# Swapping side chains on a minibinder for a BetI-type repressor

The target was a BetI-type transcriptional repressor C-terminal domain-containing protein from the Brucella/Ochrobactrum group, possibly a single domain of it: MARWSDQGERQAIADETRDAVLDTIFNQWREIRTSGVSAEDALDGLTEGLLAAVASLITTVTVPERREAMPRLAANRLIHQFKITRERGLDPHD

The starting design was an 86-residue minibinder: MRWPPSRSVLRRLAQGLRAYAVIRRGVLRLHRLAQAAEDPDSEAGILRQFLPADRGELERRLEGFRDRWPRRFLAREAAREAARRQ

Predicted starting complex, target first:
Amino acid sequence: MARWSDQGERQAIADETRDAVLDTIFNQWREIRTSGVSAEDALDGLTEGLLAAVASLITTVTVPERREAMPRLAANRLIHQFKITRERGLDPHD
Amino acid sequence: MRWPPSRSVLRRLAQGLRAYAVIRRGVLRLHRLAQAAEDPDSEAGILRQFLPADRGELERRLEGFRDRWPRRFLAREAAREAARRQ
């Protein structure tokens, strides 16, 4: 039998990963901003770096015969995450 | 030749390695779920098609990824430090 309770495990993996990555990003943001870099340049650099890291990780773990298909699949998964974030209100309240 | 990294650089390196450890654990847990998938059209079944079947191969790829990032990070920070001294 498939373990549909594993959906909870997938969500826990996603939550733990998001939290660890966000901690790193926010710490980097604070250091970059205190060094005098503008908010726009800091956001651009962090966003580009994060996307490059995701692409590198996904490519590394993807079997060679699926690597040509991977960019489109990953882009679709990212779009899905934007929808989830908007629906859940995960943006921080300031 | 080689410069000692500052405390700030070492802190950021350690934070990145901690985040990597969480990510690595998550990927290996997802691999276990994918290998257990019986429905090829489920999310786990689709994921199975993208990952190496052999856990050892996946682990080797993740270790290669882990080894490359800290070297690139430290090299960039060394270059930034050298440029500031100009």

The site had two main parts. The binder's first helix ran along a target helix from E9 to E31, pairing arginines with its glutamates. The binder's second and third helices, with the loop between them, met the target's S56 to R77, including a nonpolar patch around L57 and V61.

All structures and binding outcomes here were predicted by computer, and none was measured experimentally. In each round, a script made swaps in the template, meaning the best design so far, and the variant was compared with it. Swaps always refer to binder residues.

## Round 1: I23→F/F65→M

The pair I23→F/F65→M came out behind in the prediction. In the first helix, F23 settled against target L57, which isoleucine had only grazed. In the third, M65 kept the ring's contacts with target L57 and T60 but lost S56. Binder R32 also lost its salt bridge to target E9. A flexible methionine may have covered the patch less well, although either swap could have been responsible.

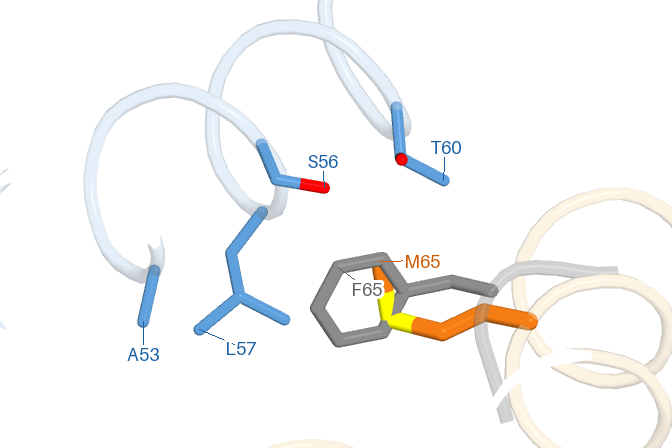
F65→M beside target A53, S56, L57 and T60, with the old side chain in gray, the new one in orange and the target's residues in blue. These views use one predicted model apiece and draw its polar contacts as dashes; the description keeps to bonds found in a majority of the models.

## Round 2: R12→Y/G26→W

The calculation strongly disfavored R12→Y/G26→W, and the variant could not be placed on the target with confidence. Both positions lay in the first helix. Tyrosine could not supply R12's salt bridge to target E31, and tryptophan may have been too bulky where G26 had just brushed target I13.

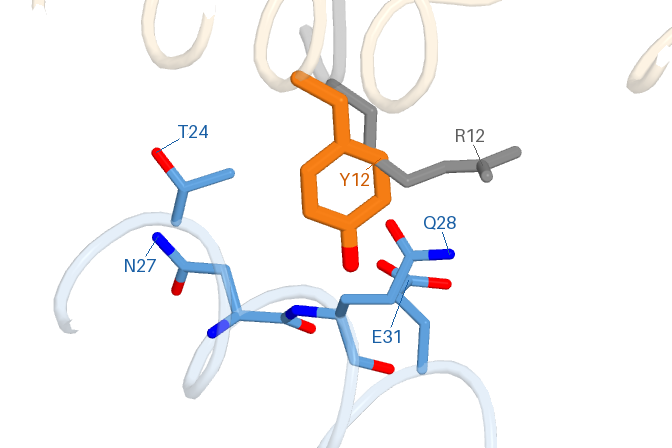
R12→Y with target T24, N27, Q28 and E31.

## Round 3: A19→L/R29→G

A19→L/R29→G was a predicted gain and became the template. Alanine in the first helix had touched only target A20, whereas leucine also reached V21 and T24. Farther along, G29 gave up arginine's salt bridges to target E9 and E16 and most of its contact with I13. Binder R68 gained a hydrogen bond to target T60. Broader nonpolar packing plausibly outweighed the lost charge pairs, but the swaps were not tested separately.

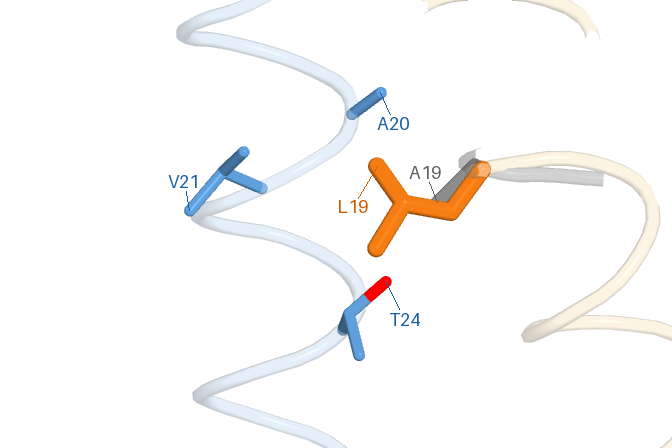
A19→L with target A20, V21 and T24.

## Round 4: V27→I/G29→P/R61→K

A large predicted loss followed V27→I/G29→P/R61→K, with no reliable bound arrangement. V27 and G29 had only skimmed target V61 and I13, respectively, but proline lacks the backbone NH that a helix needs and may have distorted the first helix. In the third helix, R61 had hydrogen-bonded to the backbone of target T60 and T62, a pattern harder for lysine's single amino group to reproduce.

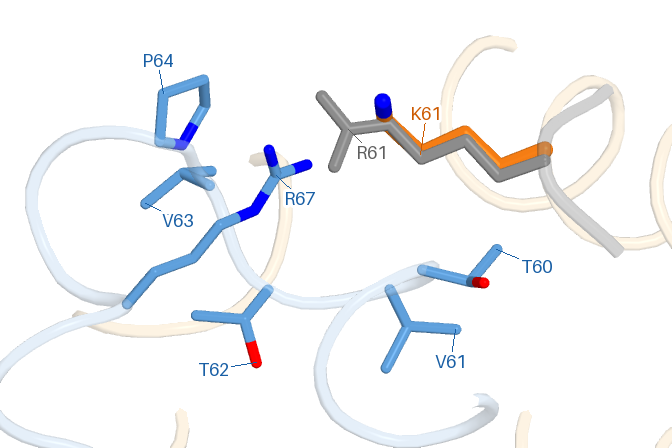
R61→K with target T60 to P64 and R67.

## Round 5: L51→M/E63→D

L51→M/E63→D was predicted to be tolerated, with no real change, so the template stayed. Leucine in the binder's loop had rested on target V61, while methionine only brushed V61 and V63. Neither acid at binder position 63, in the third helix, made a lasting target contact. Binder R68 lost its hydrogen bond to target T60 without an evident net cost.

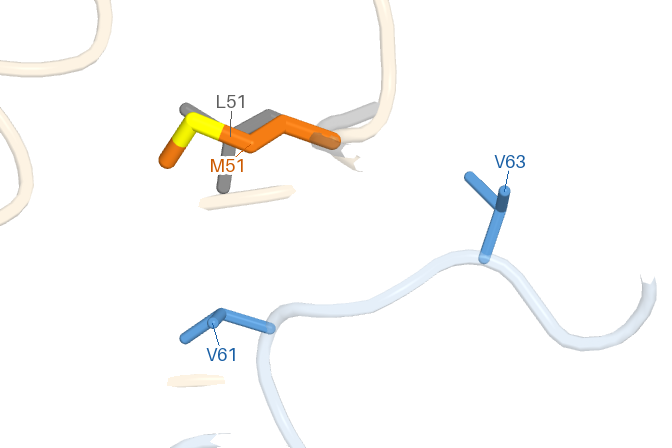
L51→M with target V61 and V63.

## Round 6: Q15→Y/R61→S

With Q15→Y/R61→S, the design fell far behind in the prediction. Q15 in the first helix had hydrogen-bonded to target T24; tyrosine lay against N27 instead, and binder R12 picked up target Q28. Serine at 61 hardly reached target T60 and lost arginine's backbone hydrogen bonds. Both swaps thus removed polar anchors, a likely cost that the new packing did not repay.

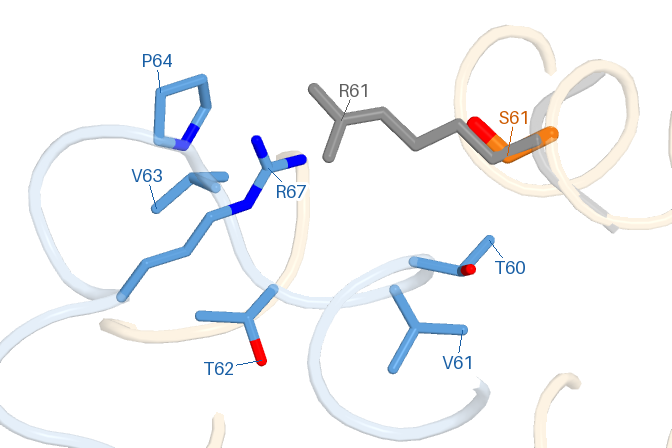
R61→S with target T60 to P64 and R67.

## Round 7: L47→F/Q49→K/F50→H

The calculation favored L47→F/Q49→K/F50→H, all in the second helix, and this became the new template. L47 had made no lasting contact, but F47 packed against target W4, which binder L30 and L33 now joined. L30 also reached target R10.

K49 traded a hydrogen bond to target R66 for packing beside that like charge. H50 kept the backbone hydrogen bond to target V63 and the contacts with R66, M70 and L73, while losing T62 and A69. Burial of the target's large tryptophan ring seemed the likeliest benefit, though no swap was isolated.

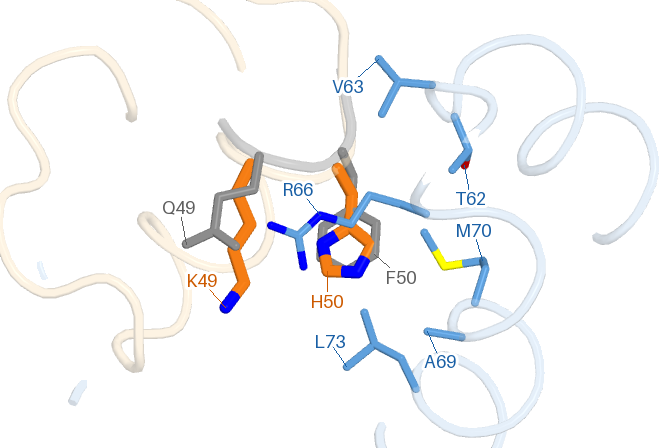
F50→H and Q49→K with target T62, V63, R66, A69, M70 and L73.

## Round 8: V22→T/L51→M/E63→D

V22→T/L51→M/E63→D came out level in the prediction and was not kept. Threonine, close to valine in shape, preserved the first helix's packing on target E16 and A20. M51 maintained the contact with target V61, and binder position 63 still had no steady partner.

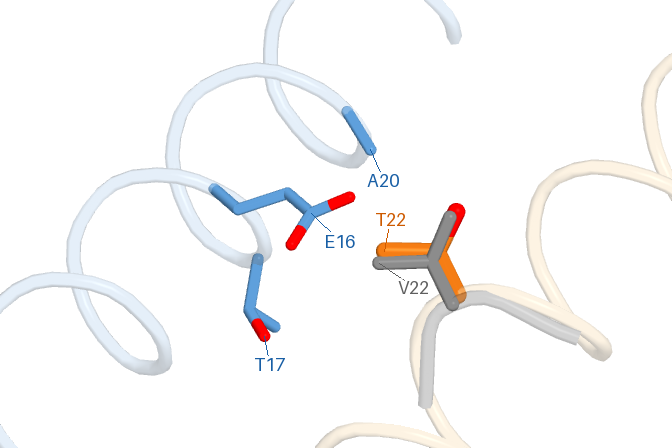
V22→T with target E16, T17 and A20.

## Round 9: V22→T/L51→M

V22→T/L51→M was disfavored by the calculation. T22 again met target E16 and A20, but M51 drew back to a glancing contact with target V61 and V63, and binder L33 lost its backbone-to-backbone hydrogen bond with target S5. The only sequence difference from round 8 was the absence of E63→D, hinting that aspartate helped indirectly.

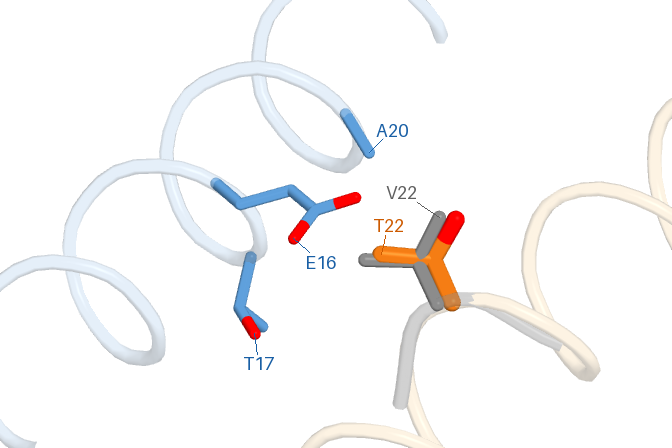
V22→T beside target E16, T17 and A20.

## Round 10: R48→K/L51→M

The prediction was essentially unchanged by R48→K/L51→M, and the template stood. Neither basic residue at 48, in the second helix, engaged the target steadily, and M51 sat on target V61 as leucine had. The backbone pairing of binder L33 with target S5 disappeared here too, so its loss alone probably did not explain round 9.

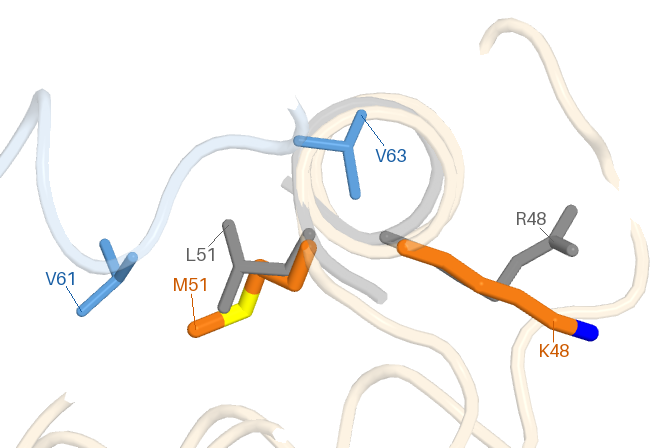
L51→M and R48→K, with target V61 and V63.

## Round 11: I23→T/L33→I/A37→V

I23→T/L33→I/A37→V was predicted to be severely damaging. Late in the first helix, L33 had packed against target W4, D6, E9 and R10 and hydrogen-bonded through its backbone to S5. Isoleucine retained only W4 and E9, perhaps because branching next to the backbone fitted poorly.

T23 still touched target L57, and V37 in the following loop went from grazing target R3 to packing on W4. Elsewhere, binder L19 lost target T24, binder S42 lost target R3, and binder E43 lost its hydrogen bond to target W4.

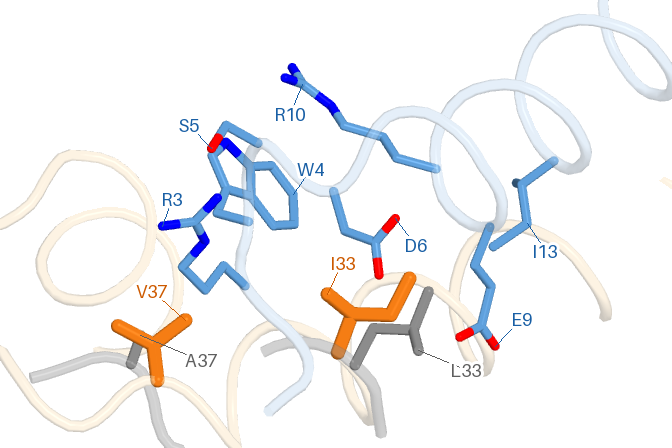
L33→I and A37→V with target R3 to D6, E9, R10 and I13.

## Round 12: L19→P/F47→N

L19→P/F47→N brought a heavy predicted loss, and the binder shifted on the target. P19 abandoned leucine's packing on target A20, V21 and T24, while N47 no longer held target W4. Binder L30 and L33 lost W4 as well. A helix-breaking residue and a small polar one had replaced nonpolar anchors, so either could have unsettled the interface.

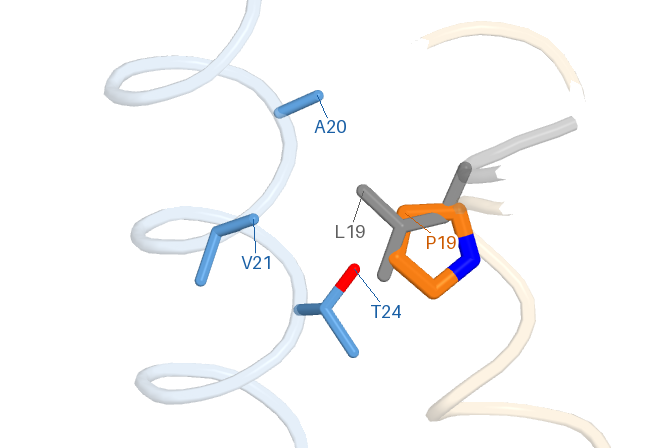
L19→P with target A20, V21 and T24.

## Round 13: V22→T/F47→L/R61→A

The variant V22→T/F47→L/R61→A came out behind in the prediction. T22 kept valine's contacts, but L47 no longer engaged target W4, and A61 lost the hydrogen bonds to the backbone of target T60 and T62. Binder L30 also lost target R10, and binder L33 its bonds to target S5. Since T22 had been tolerated in round 8, positions 47 and 61 were the stronger suspects.

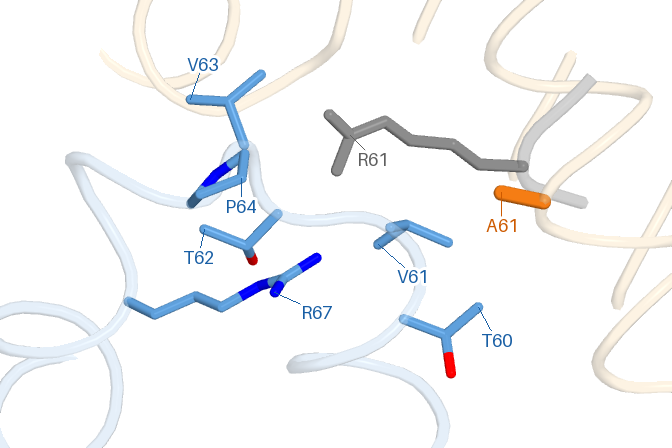
R61→A with target T60 to P64 and R67.

## Round 14: E43→K/L51→F

E43→K/L51→F was predicted to be damaging. In the second helix, E43 had formed salt bridges with target R10 and R77, hydrogen bonds with M1 and W4, and packing that included A2. Lysine lost all of these and brought a positive charge near target R10. Binder L30 and L33 also let go of target W4. F51 kept leucine's contact with target V61, making the charge reversal the more likely cause.

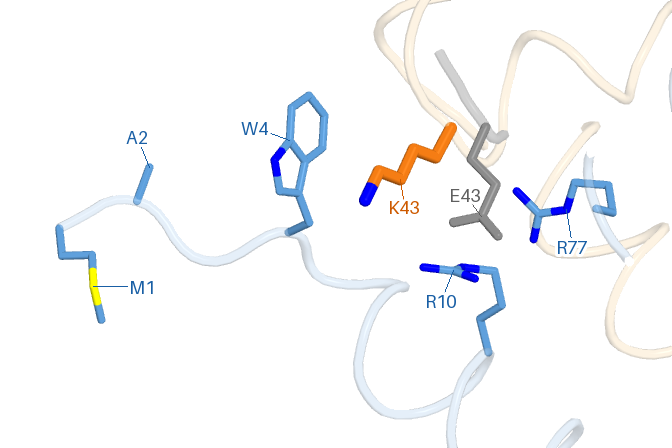
E43→K with target M1, A2, W4, R10 and R77.

## Round 15: L19→R/S42→V/L62→V

The calculation went heavily against L19→R/S42→V/L62→V and found no trustworthy placement for the binder. Arginine put a charge where leucine had covered target A20, V21 and T24, probably a poor match for that largely nonpolar surface. The valines replaced loop residue S42, which had rested on target R3, and third-helix L62, which had reached target V61. Their separate effects were unknown.

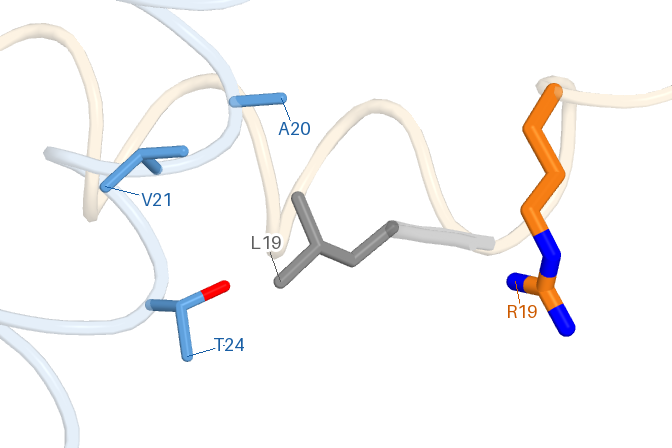
L19→R, with the variant laid onto the template's pose, beside target A20, V21 and T24.

## Round 16: A34→V/S42→P/L51→I

A34→V/S42→P/L51→I finished far behind in the prediction. V34, at the end of the first helix, kept target W4, and I51 kept target V61, but P42 lost target R3. Binder Q15 gained target N27, while the hydrogen bonds from binder L33 to target S5 and from binder E43 to target W4 vanished. Proline's rigidity or valine's extra bulk may have disturbed the fit around the target's N-terminal segment.

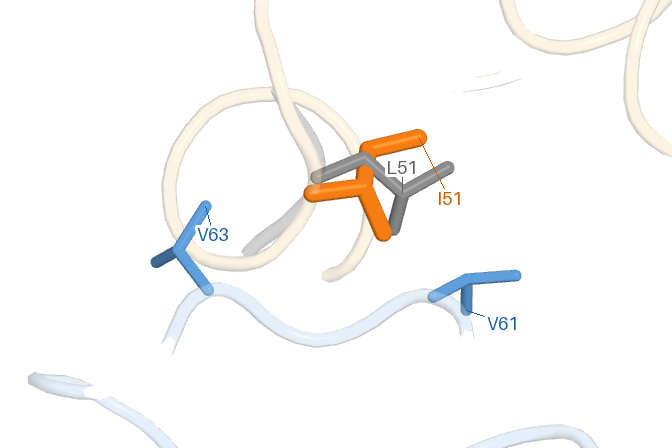
L51→I with target V61 and V63.

## Round 17: E63→D/P70→V

E63→D/P70→V was predicted to be advantageous and was carried forward as the template. Neither third-helix position touched the target steadily before or after, so contacts did not explain the gain. Removing proline may have steadied the helix, and rounds 8 and 9 had hinted at a contribution from aspartate.

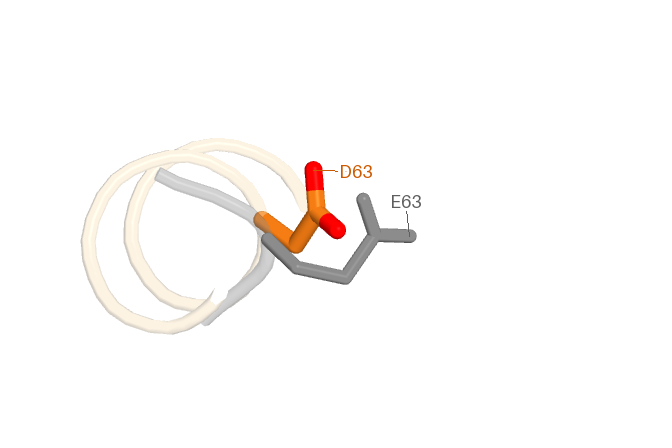
E63→D, with no target residue close enough to be drawn.

## Round 18: R12→P/L33→M

The outcome of R12→P/L33→M was a predicted loss. R12 by then only grazed target E31; proline lost even that and may have strained the first helix. M33 kept target W4, E9 and R10 and added A2 and R3, but lost D6 and moved its backbone pairing from S5 to W4. Neighboring contacts also went: binder R32 with target E9, binder S42 with target R3, and binder E43's hydrogen bond to target W4.

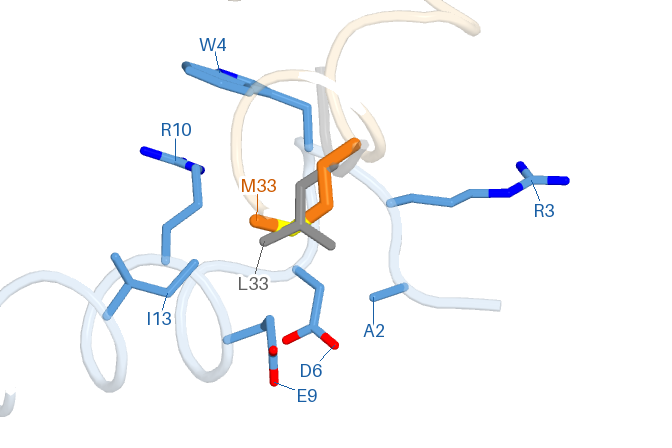
L33→M with target A2, R3, W4, D6, E9, R10 and I13.

## Round 19: V22→T/R48→K

V22→T/R48→K made no appreciable difference to the prediction, and the template was retained. T22 matched valine's packing on target E16 and A20, while K48, like arginine, had no lasting partner. Both swaps conserved shape or charge, which probably explained the tolerance.

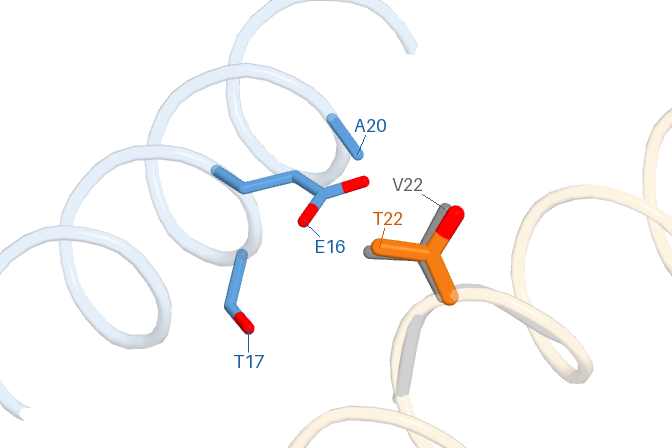
V22→T next to target E16, T17 and A20.

## The resulting design

The best design was the template from round 17, carrying A19→L/R29→G/L47→F/Q49→K/F50→H/E63→D/P70→V. It came out far ahead of the start in the prediction, with a confidently modelled interface.

Its sequence was: MRWPPSRSVLRRLAQGLRLYAVIRRGVLGLHRLAQAAEDPDSEAGIFRKHLPADRGELERRLDGFRDRWVRRFLAREAAREAARRQ

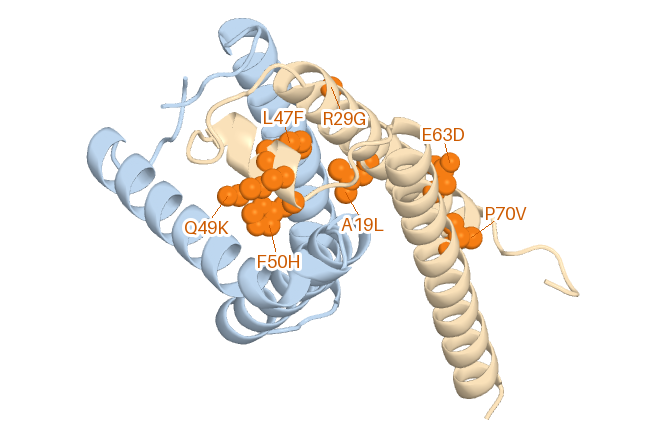
The whole final complex, with the target in pale blue, the binder in pale orange and the side chains that differ from the start as orange spheres.

## What the predictions favored

Because swaps came in groups, the preferences at single positions remained inferences. The predictions favored enclosing target W4 with an aromatic ring at binder 47 and leucines at 30 and 33, with alanines at 34 and 44 alongside. Nearby, they favored serine at binder 42 and glutamate at 43, the latter pairing with target R10 and R77.

Along the first helix, leucine at binder 19 suited target A20, V21 and T24, while position 22 generally accepted valine or threonine. Binder R25 and R32 paired with target E16 and E9, but an arginine at 29 was dispensable.

Across the rest of the site, the best modelled interface covered target L57 and V61 with binder I23, L58, L62 and F65, and set binder H50 against target R66, M70 and L73. The predictions favored arginine at binder 61, long enough to hydrogen-bond to the backbone of target T60 and T62. Every variant that replaced it fell behind.

The calculation disfavored variants that put proline in the first helix or at binder 42, tryptophan at 26, a positive charge at 19 or 43, or a smaller side chain at 47. Overall, it favored close nonpolar packing on undisturbed helices, with charges and hydrogen bonds placed where the target offered a partner.